# A nanobody against an AsnC/Lrp ligand-binding domain

The target was a bacterial transcription regulator, an AsnC/Lrp ligand binding domain-containing protein.

Target sequence: MIGLILLRLEAGKEEAVLAKIKDIKGVNKVQAVFGRWDLVATVEAQDLNALTSLVIKNIRAIDGVSATETLVSTAL

Starting nanobody, numbered sequentially along the chain: QLQLVESGGGLVQAGGSLRLSCTASGSTYDMGWFRQGPGKEREFVAYINWVDGLIYYADSVKGRFTISRDNAKNTLYLQMNSLKSEDTAVYYCAAEDAGYDGRMVWGKGTRVTVSS

A model of the two together, with the target as the first chain:
């Protein structure tokens, strides 16, 4: 499944956080964006539990990540 | 503004136990414990997902640590048993602020030192 992880970063930690996010297994793409969010990470995971575990264990632990929101695709 | 206050850290002998507490000043969604050992990066320890109530542990603490939450006291606990010198770290409480989805709030930390 594909998840989009929205990240807000602490000022001054953007480069360090970006480098760490890019090294996470399952992260296919990381884009800097304008608006209330700073990065969008495209993540491929086996299922929702694996995606949630990646966010908790690998992303939210990173110093400099101040907020995250997980978006998952749905069939319409 | 959501604030988190940890307590219960201290010096303990290997094989001993400690219970950490974290009191939240407001409503939270997810809550968890992270730690940073000397010269190491902050690492995940234990976490409660608010939506489904599932509990997650780092492999290094499974079977020794137990996370729990008392909603009436707005307090998160970490029961740490069979402590090892490798568990020496500053332990941080973290929570997702219910008033602003996705925002992580961190406590100042409580130090745990495990002597051999």
């Amino acid at each position: 499944m594909i998840g989009l992880i929205l990240l807000r970063l602490e000022a001054g930690k953007e480069e360090a956080v970006l480098a760490k996010i890019k090294d996470i297994k399952g992260v296919n793409k990381v884009q800097a964006v304008f608006g209330r969010w700073d990065l969008v990470a495209t993540v491929e995971a086996q299922d929702l539990n694996a995606l949630t575990s990646l966010v908790i264990k690998n992303i939210r632990a990173i110093d400099g990540v101040s907020a995250t929101e997980t978006l998952v695709s749905t069939a319409l | 503004q959501l604030q988190l206050v940890e307590s219960g850290g201290g010096l303990v002998q290997a094989g001993g136990s400690l219970r950490l507490s974290c009191t939240a000043s407001g409503s939270t969604y997810d809550m968890g414990w992270f730690r940073q050992g000397p010269g190491k990066e902050r690492e995940f320890v234990a976490y409660i997902n608010w939506v489904d109530g599932l509990i997650y542990y780092a492999d290094s603490v499974k079977g020794r640590f137990t996370i729990s939450r008392d909603n009436a006291k707005n307090t998160l606990y970490l029961q740490m048993n069979s402590l090892k010198s490798e568990d020496t770290a500053v332990y941080y409480c973290a929570a997702e602020d219910a008033g602003y989805d996705g925002r992580m709030v961190w406590g100042k930390g409580t130090r745990v030192t495990v002597s051999s």

All structures and outcomes here came from computed predictions, not measurements.

## Binder position 104 and the target's strand

The first step was M104S. The binder's Met104 lay against target Arg60 and shared a backbone hydrogen bond with target Ser66. Owing to this edit, the predicted complex weakened, so the starting design remained the baseline. No reliable binding arrangement emerged, perhaps because serine was too short to cover the arginine.

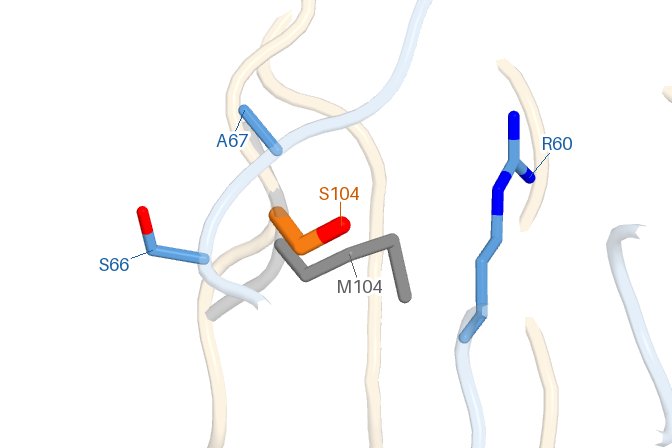
M104S, with the old side chain in gray, the new one in orange, and target Arg60, Ser66 and Ala67 in blue. Dashes in these pictures mark polar contacts in a single prediction; the discussion ignores those that don't recur across predictions.

M104W replaced the same methionine with tryptophan. Checked computationally, it looked like an upgrade and became the baseline. Trp104 kept both contacts and added a hydrogen bond to the backbone of target Arg60. Binder Phe34 also reached that arginine, while binder Gly102 lost its backbone bond to target Thr68. Tryptophan probably suited the site by combining a broad ring with a hydrogen-bond donor.

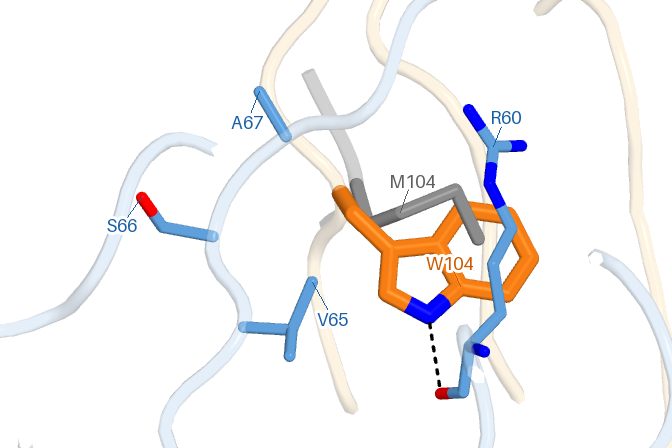
M104W beside target Arg60, Val65, Ser66 and Ala67.

## The target's helix and neighboring strands

The next step combined N49L, Y56I and E96Q. Binder Asn49 grazed target Thr52, binder Tyr56 rested on target Ile56, and binder Glu96 formed a salt bridge with target Arg60. Against the baseline, predicted binding was far weaker. The nanobody could not be placed confidently. Losing a ring or a charge may have mattered, but the effects were inseparable.

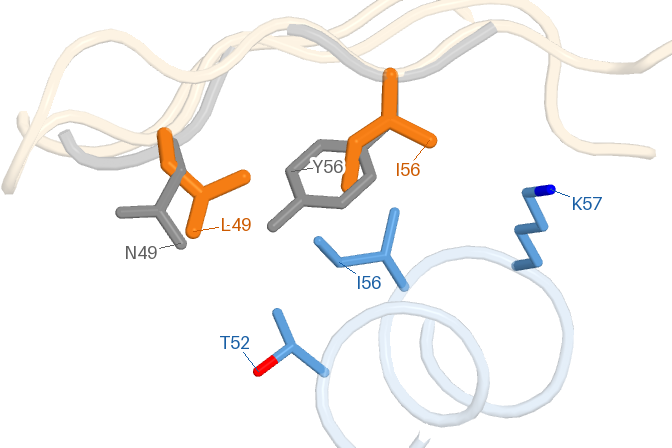
Y56I and N49L beside target Thr52, Ile56 and Lys57.

D101Y and G102Y changed two loop residues that only brushed target Arg8 and Ala67, respectively. With this pair, the modelled complex weakened greatly, and both edits were dropped. No convincing pose remained. Two bulky rings might have distorted the loop, though the contacts offered no explanation.

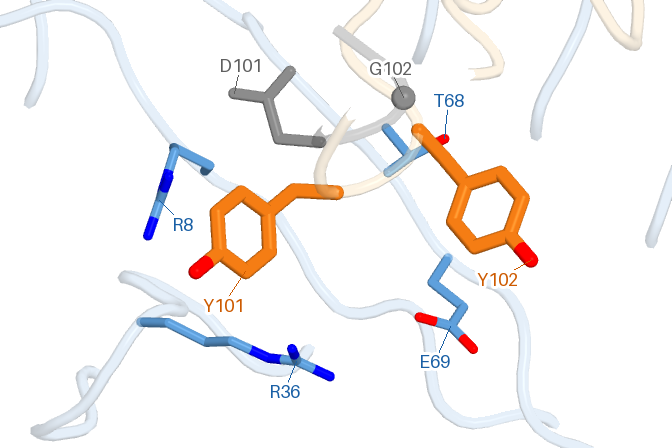
G102Y and D101Y beside target Arg8, Arg36, Thr68 and Glu69.

Y47L replaced a tyrosine that leaned on target Ile56 and hydrogen-bonded to target Arg60. In silico, it looked like a large downgrade and was discarded. The pose became uncertain, plausibly because leucine offered neither the flat ring nor the hydroxyl.

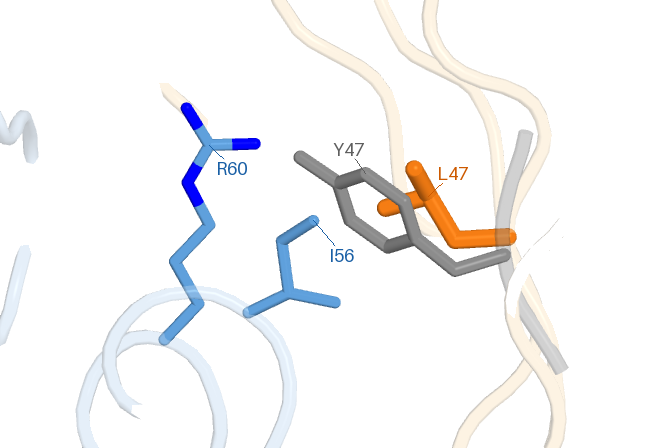
Y47L beside target Ile56 and Arg60.

D30A removed an aspartate that formed a salt bridge with target Arg60. Compared with the baseline, predicted binding was weaker, so Asp30 stayed. Ala30 made no lasting contact, and target Arg60 lost its packing with binder Phe34 and its hydrogen bonds with binder Tyr47 and Trp104. New contacts from binder Tyr56 and Gly102 did not compensate. The acid may have helped position the arginine for its other partners.

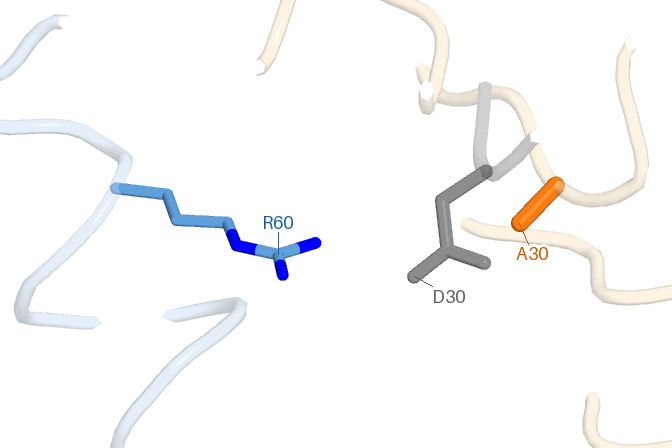
D30A beside target Arg60.

Y56T shrank the binder residue resting on target Ile56. Owing to this edit, the computed complex weakened sharply, and the baseline stood. No dependable pose was found. Threonine, like the isoleucine tried earlier, probably lacked the reach and surface to cover the helix.

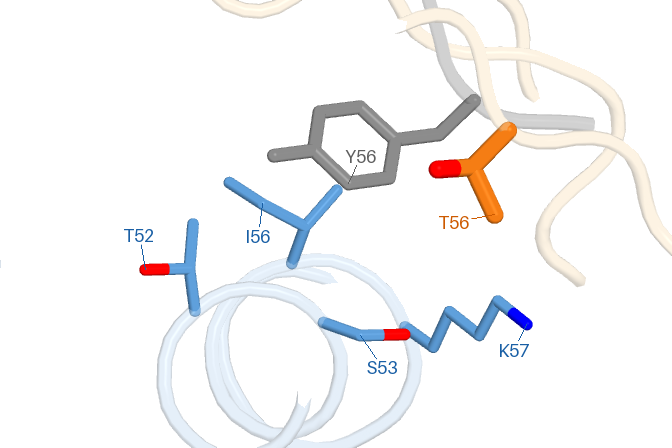
Y56T beside target Thr52, Ser53, Ile56 and Lys57.

E96D shortened the other acid paired with target Arg60. In the prediction it looked like a downgrade and was not kept. Asp96 still made its salt bridge, but binder Asp30 lost its own. Glutamate's extra length apparently let both acids engage the arginine in this baseline.

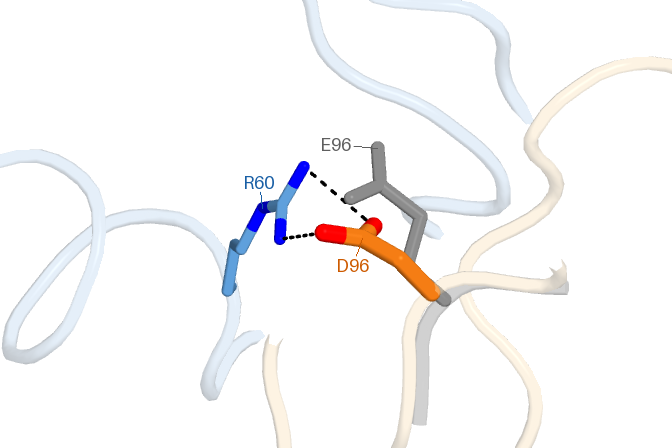
E96D beside target Arg60.

## The rim of the interface

W50Y and G102E came together. Binder Trp50 had no persistent target contact, and binder Gly102 skimmed target Ala67. Against the baseline, the pair was predicted to bind more strongly, and both edits were carried forward. Tyr50 still lacked a steady partner and Glu102 still only skimmed the alanine, so the contacts did not explain the gain.

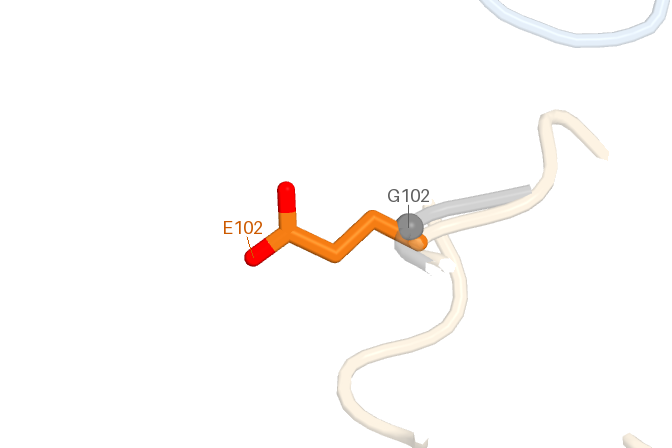
G102E, with no target residue near enough to draw.

N49L, V51S and R103L followed. Binder Asn49 and Val51 had no steady partners in this baseline, while binder Arg103 lay against target Ser66. With these edits, the modelled complex strengthened, and all three entered the baseline. Leu49 settled on target Thr52, Leu103 kept the contact with target Ser66, and Ser51 stayed unengaged. Binder Tyr47 also gained packing against target Arg60. Better nonpolar contact may have helped, although no single edit could be credited.

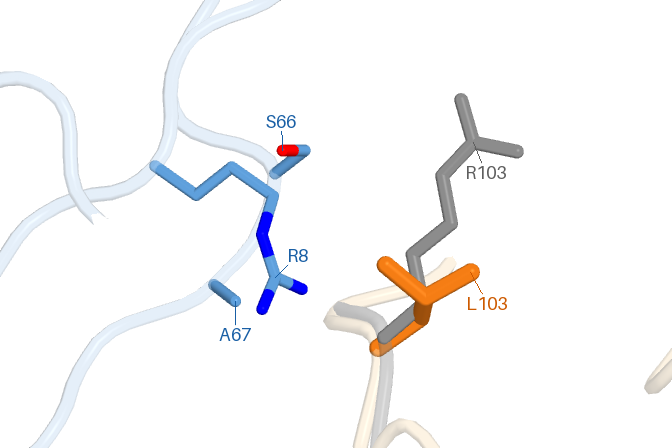
R103L beside target Arg8, Ser66 and Ala67.

## Around target Arg60 and Ser66

Y47F removed only the hydroxyl from a tyrosine that touched target Ile56 and Arg60 and hydrogen-bonded to the latter. Checked computationally, it looked like a large downgrade and was rejected. Phe47 preserved the packing but lost the hydrogen bond, suggesting that a ring alone was not enough.

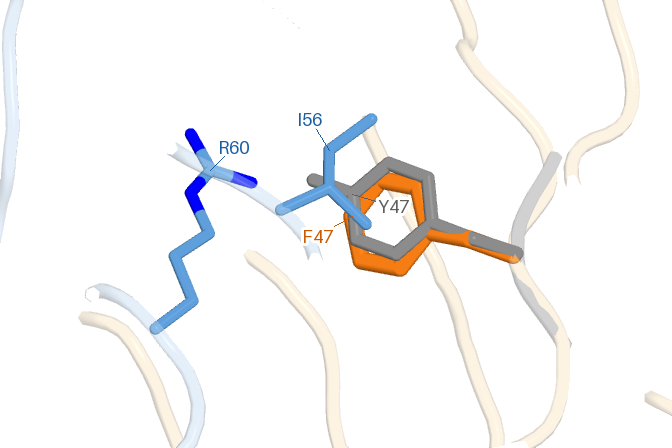
Y47F beside target Ile56 and Arg60.

D30Q, L49N and L103N introduced three amides. Binder Asp30 by then only grazed target Arg60, while the two leucines covered target Thr52 and Ser66. Relative to the baseline, predicted binding was far weaker, and none was kept. No trustworthy pose emerged. Losing the leucines' nonpolar surfaces was one possible cause, entangled with the loss of the acid.

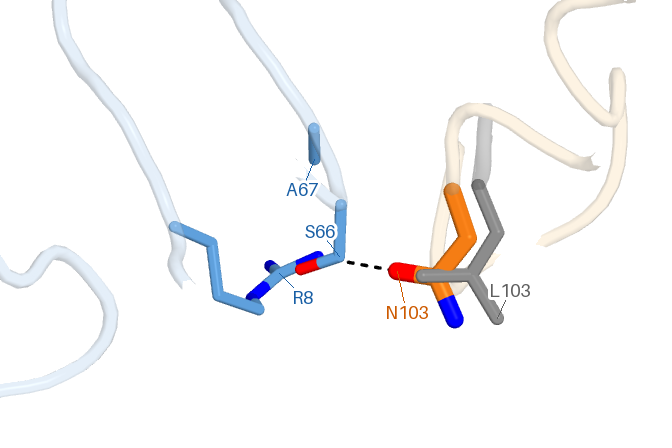
L103N beside target Arg8, Ser66 and Ala67.

W104E replaced the tryptophan that covered target Arg60 and hydrogen-bonded to the backbones of target Arg60 and Ser66. Owing to this edit, the predicted complex weakened greatly, so Trp104 stayed. Glu104 held only the backbone bond to the serine. Binder Tyr47, Leu49 and Trp106 also lost their packing against target Arg60, Thr52 and Ala61, respectively. An opposite charge near the arginine seemed a poor substitute for the ring.

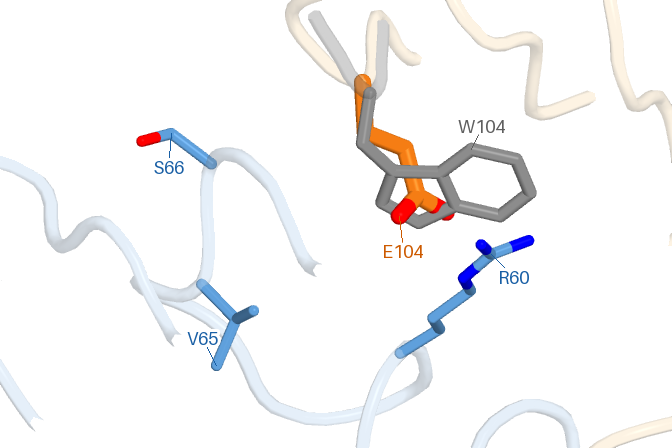
W104E beside target Arg60, Val65 and Ser66.

W104Q put a neutral amide in place of the same tryptophan. In silico, it too looked like a large downgrade and was set aside. Gln104 kept both hydrogen bonds but no longer lay against target Arg60. Binder Tyr47 lost its packing there too, as did binder Trp106 at target Ala61. The hydrogen bonds therefore appeared insufficient without a broad contact surface.

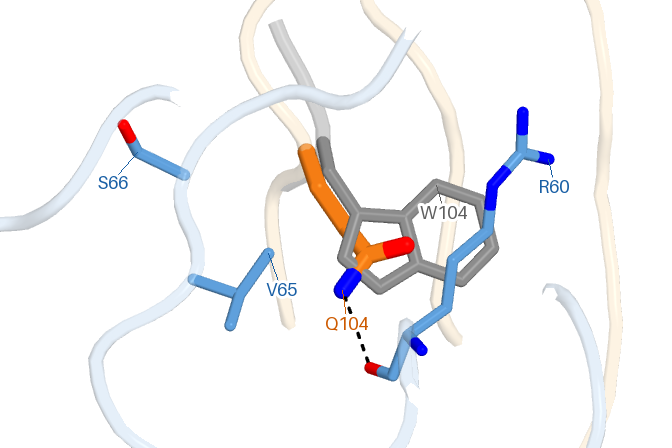
W104Q beside target Arg60, Val65 and Ser66.

E96D, L103E and W104N altered the acid paired with target Arg60, the leucine on target Ser66, and the tryptophan touching both. Against the baseline, computed binding was far weaker, and the edits were dropped. The pose was unresolved. Earlier steps made the shorter acid and the missing ring likely contributors, while the effect of Glu103 remained unknown.

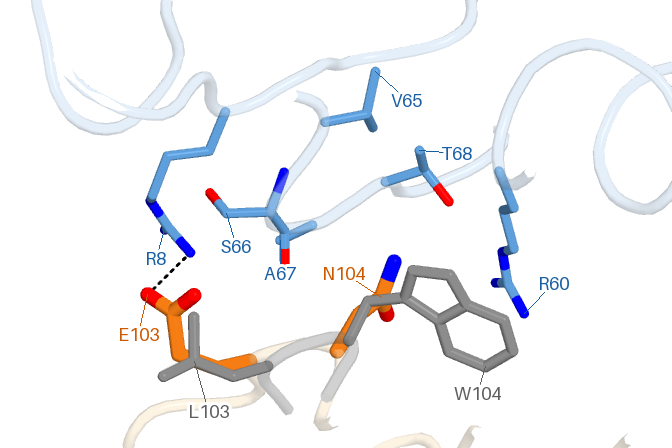
W104N and L103E beside target Arg8, Arg60, Val65, Ser66, Ala67 and Thr68.

Another step joined I55K, D101Y and W104M. Binder Ile55 had no steady partner, binder Asp101 brushed target Arg8, and binder Trp104 spanned target Arg60 and Ser66. With these edits, the modelled complex weakened sharply, leaving the baseline unchanged. No confident placement was found. Methionine had supported a pose in the starting design, so the other edits may have added to the loss.

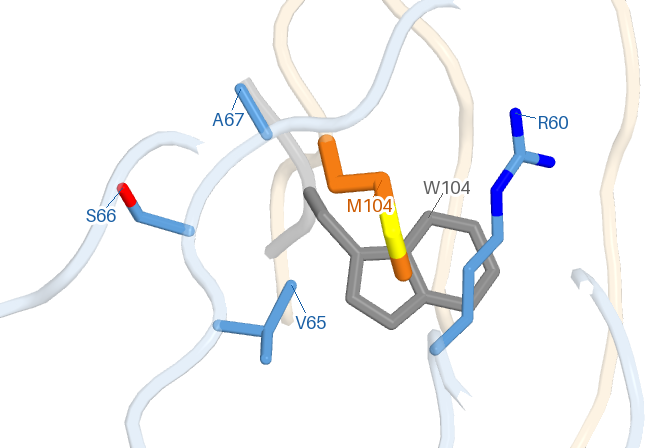
W104M beside target Arg60, Val65, Ser66 and Ala67.

L54S, E102G and W104M changed an unengaged leucine, the glutamate skimming target Ala67, and the tryptophan on target Arg60 and Ser66. Checked computationally, the set looked like a large downgrade and was not adopted. Ser54 found no partner, and Gly102 regained its backbone bond to target Thr68. Met104 kept the tryptophan's contacts except the hydrogen bond to target Arg60, while binder Tyr47 and Trp106 lost packing against target Arg60 and Ala61, respectively. Losing tryptophan probably contributed, as the earlier M104W step suggested.

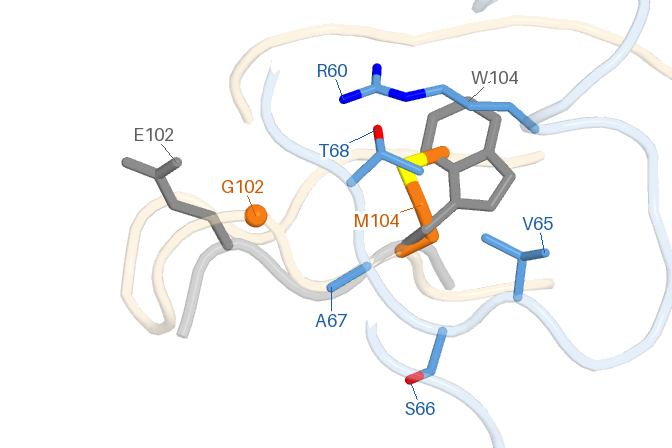
W104M and E102G beside target Arg60, Val65, Ser66, Ala67 and Thr68.

## The whole interface

The best design carried N49L, W50Y, V51S, G102E, R103L and M104W. It was predicted to bind far better than the start, with moderate confidence in its interface.

Final sequence: QLQLVESGGGLVQAGGSLRLSCTASGSTYDMGWFRQGPGKEREFVAYILYSDGLIYYADSVKGRFTISRDNAKNTLYLQMNSLKSEDTAVYYCAAEDAGYDELWVWGKGTRVTVSS

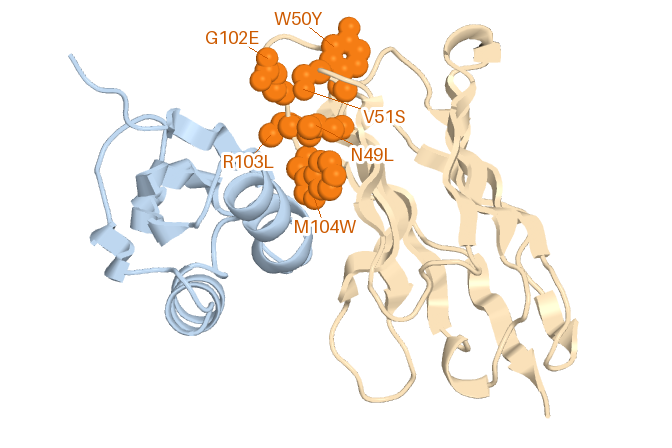
The final complex, with the target in pale blue, the binder in pale orange, and side chains that differ from the start as orange spheres.

The predictions favored a binder that surrounded target Arg60: tryptophan at 104 for packing and backbone hydrogen bonds, tyrosine at 47 with its hydroxyl intact, and glutamate at 96 for the salt bridge. Aspartate was preferred to alanine at binder position 30, although its contact later faded.

Along the helix, they favored binder Tyr56, which finally covered target Thr52, Ser53 and Ile56 and hydrogen-bonded to target Asn49. Leucines at binder positions 49 and 103 suited the rim, on evidence from combined edits only. Several contacts went untested: binder Phe34, Phe44 and Trp106 supplied aromatic packing, binder Glu41 paired with target Lys20, and binder Arg42 bonded to the backbone of target Ala61.

The predictions argued against smaller side chains at binder positions 47, 56 and 104, a shorter acid at 96, and paired tyrosines at 101 and 102.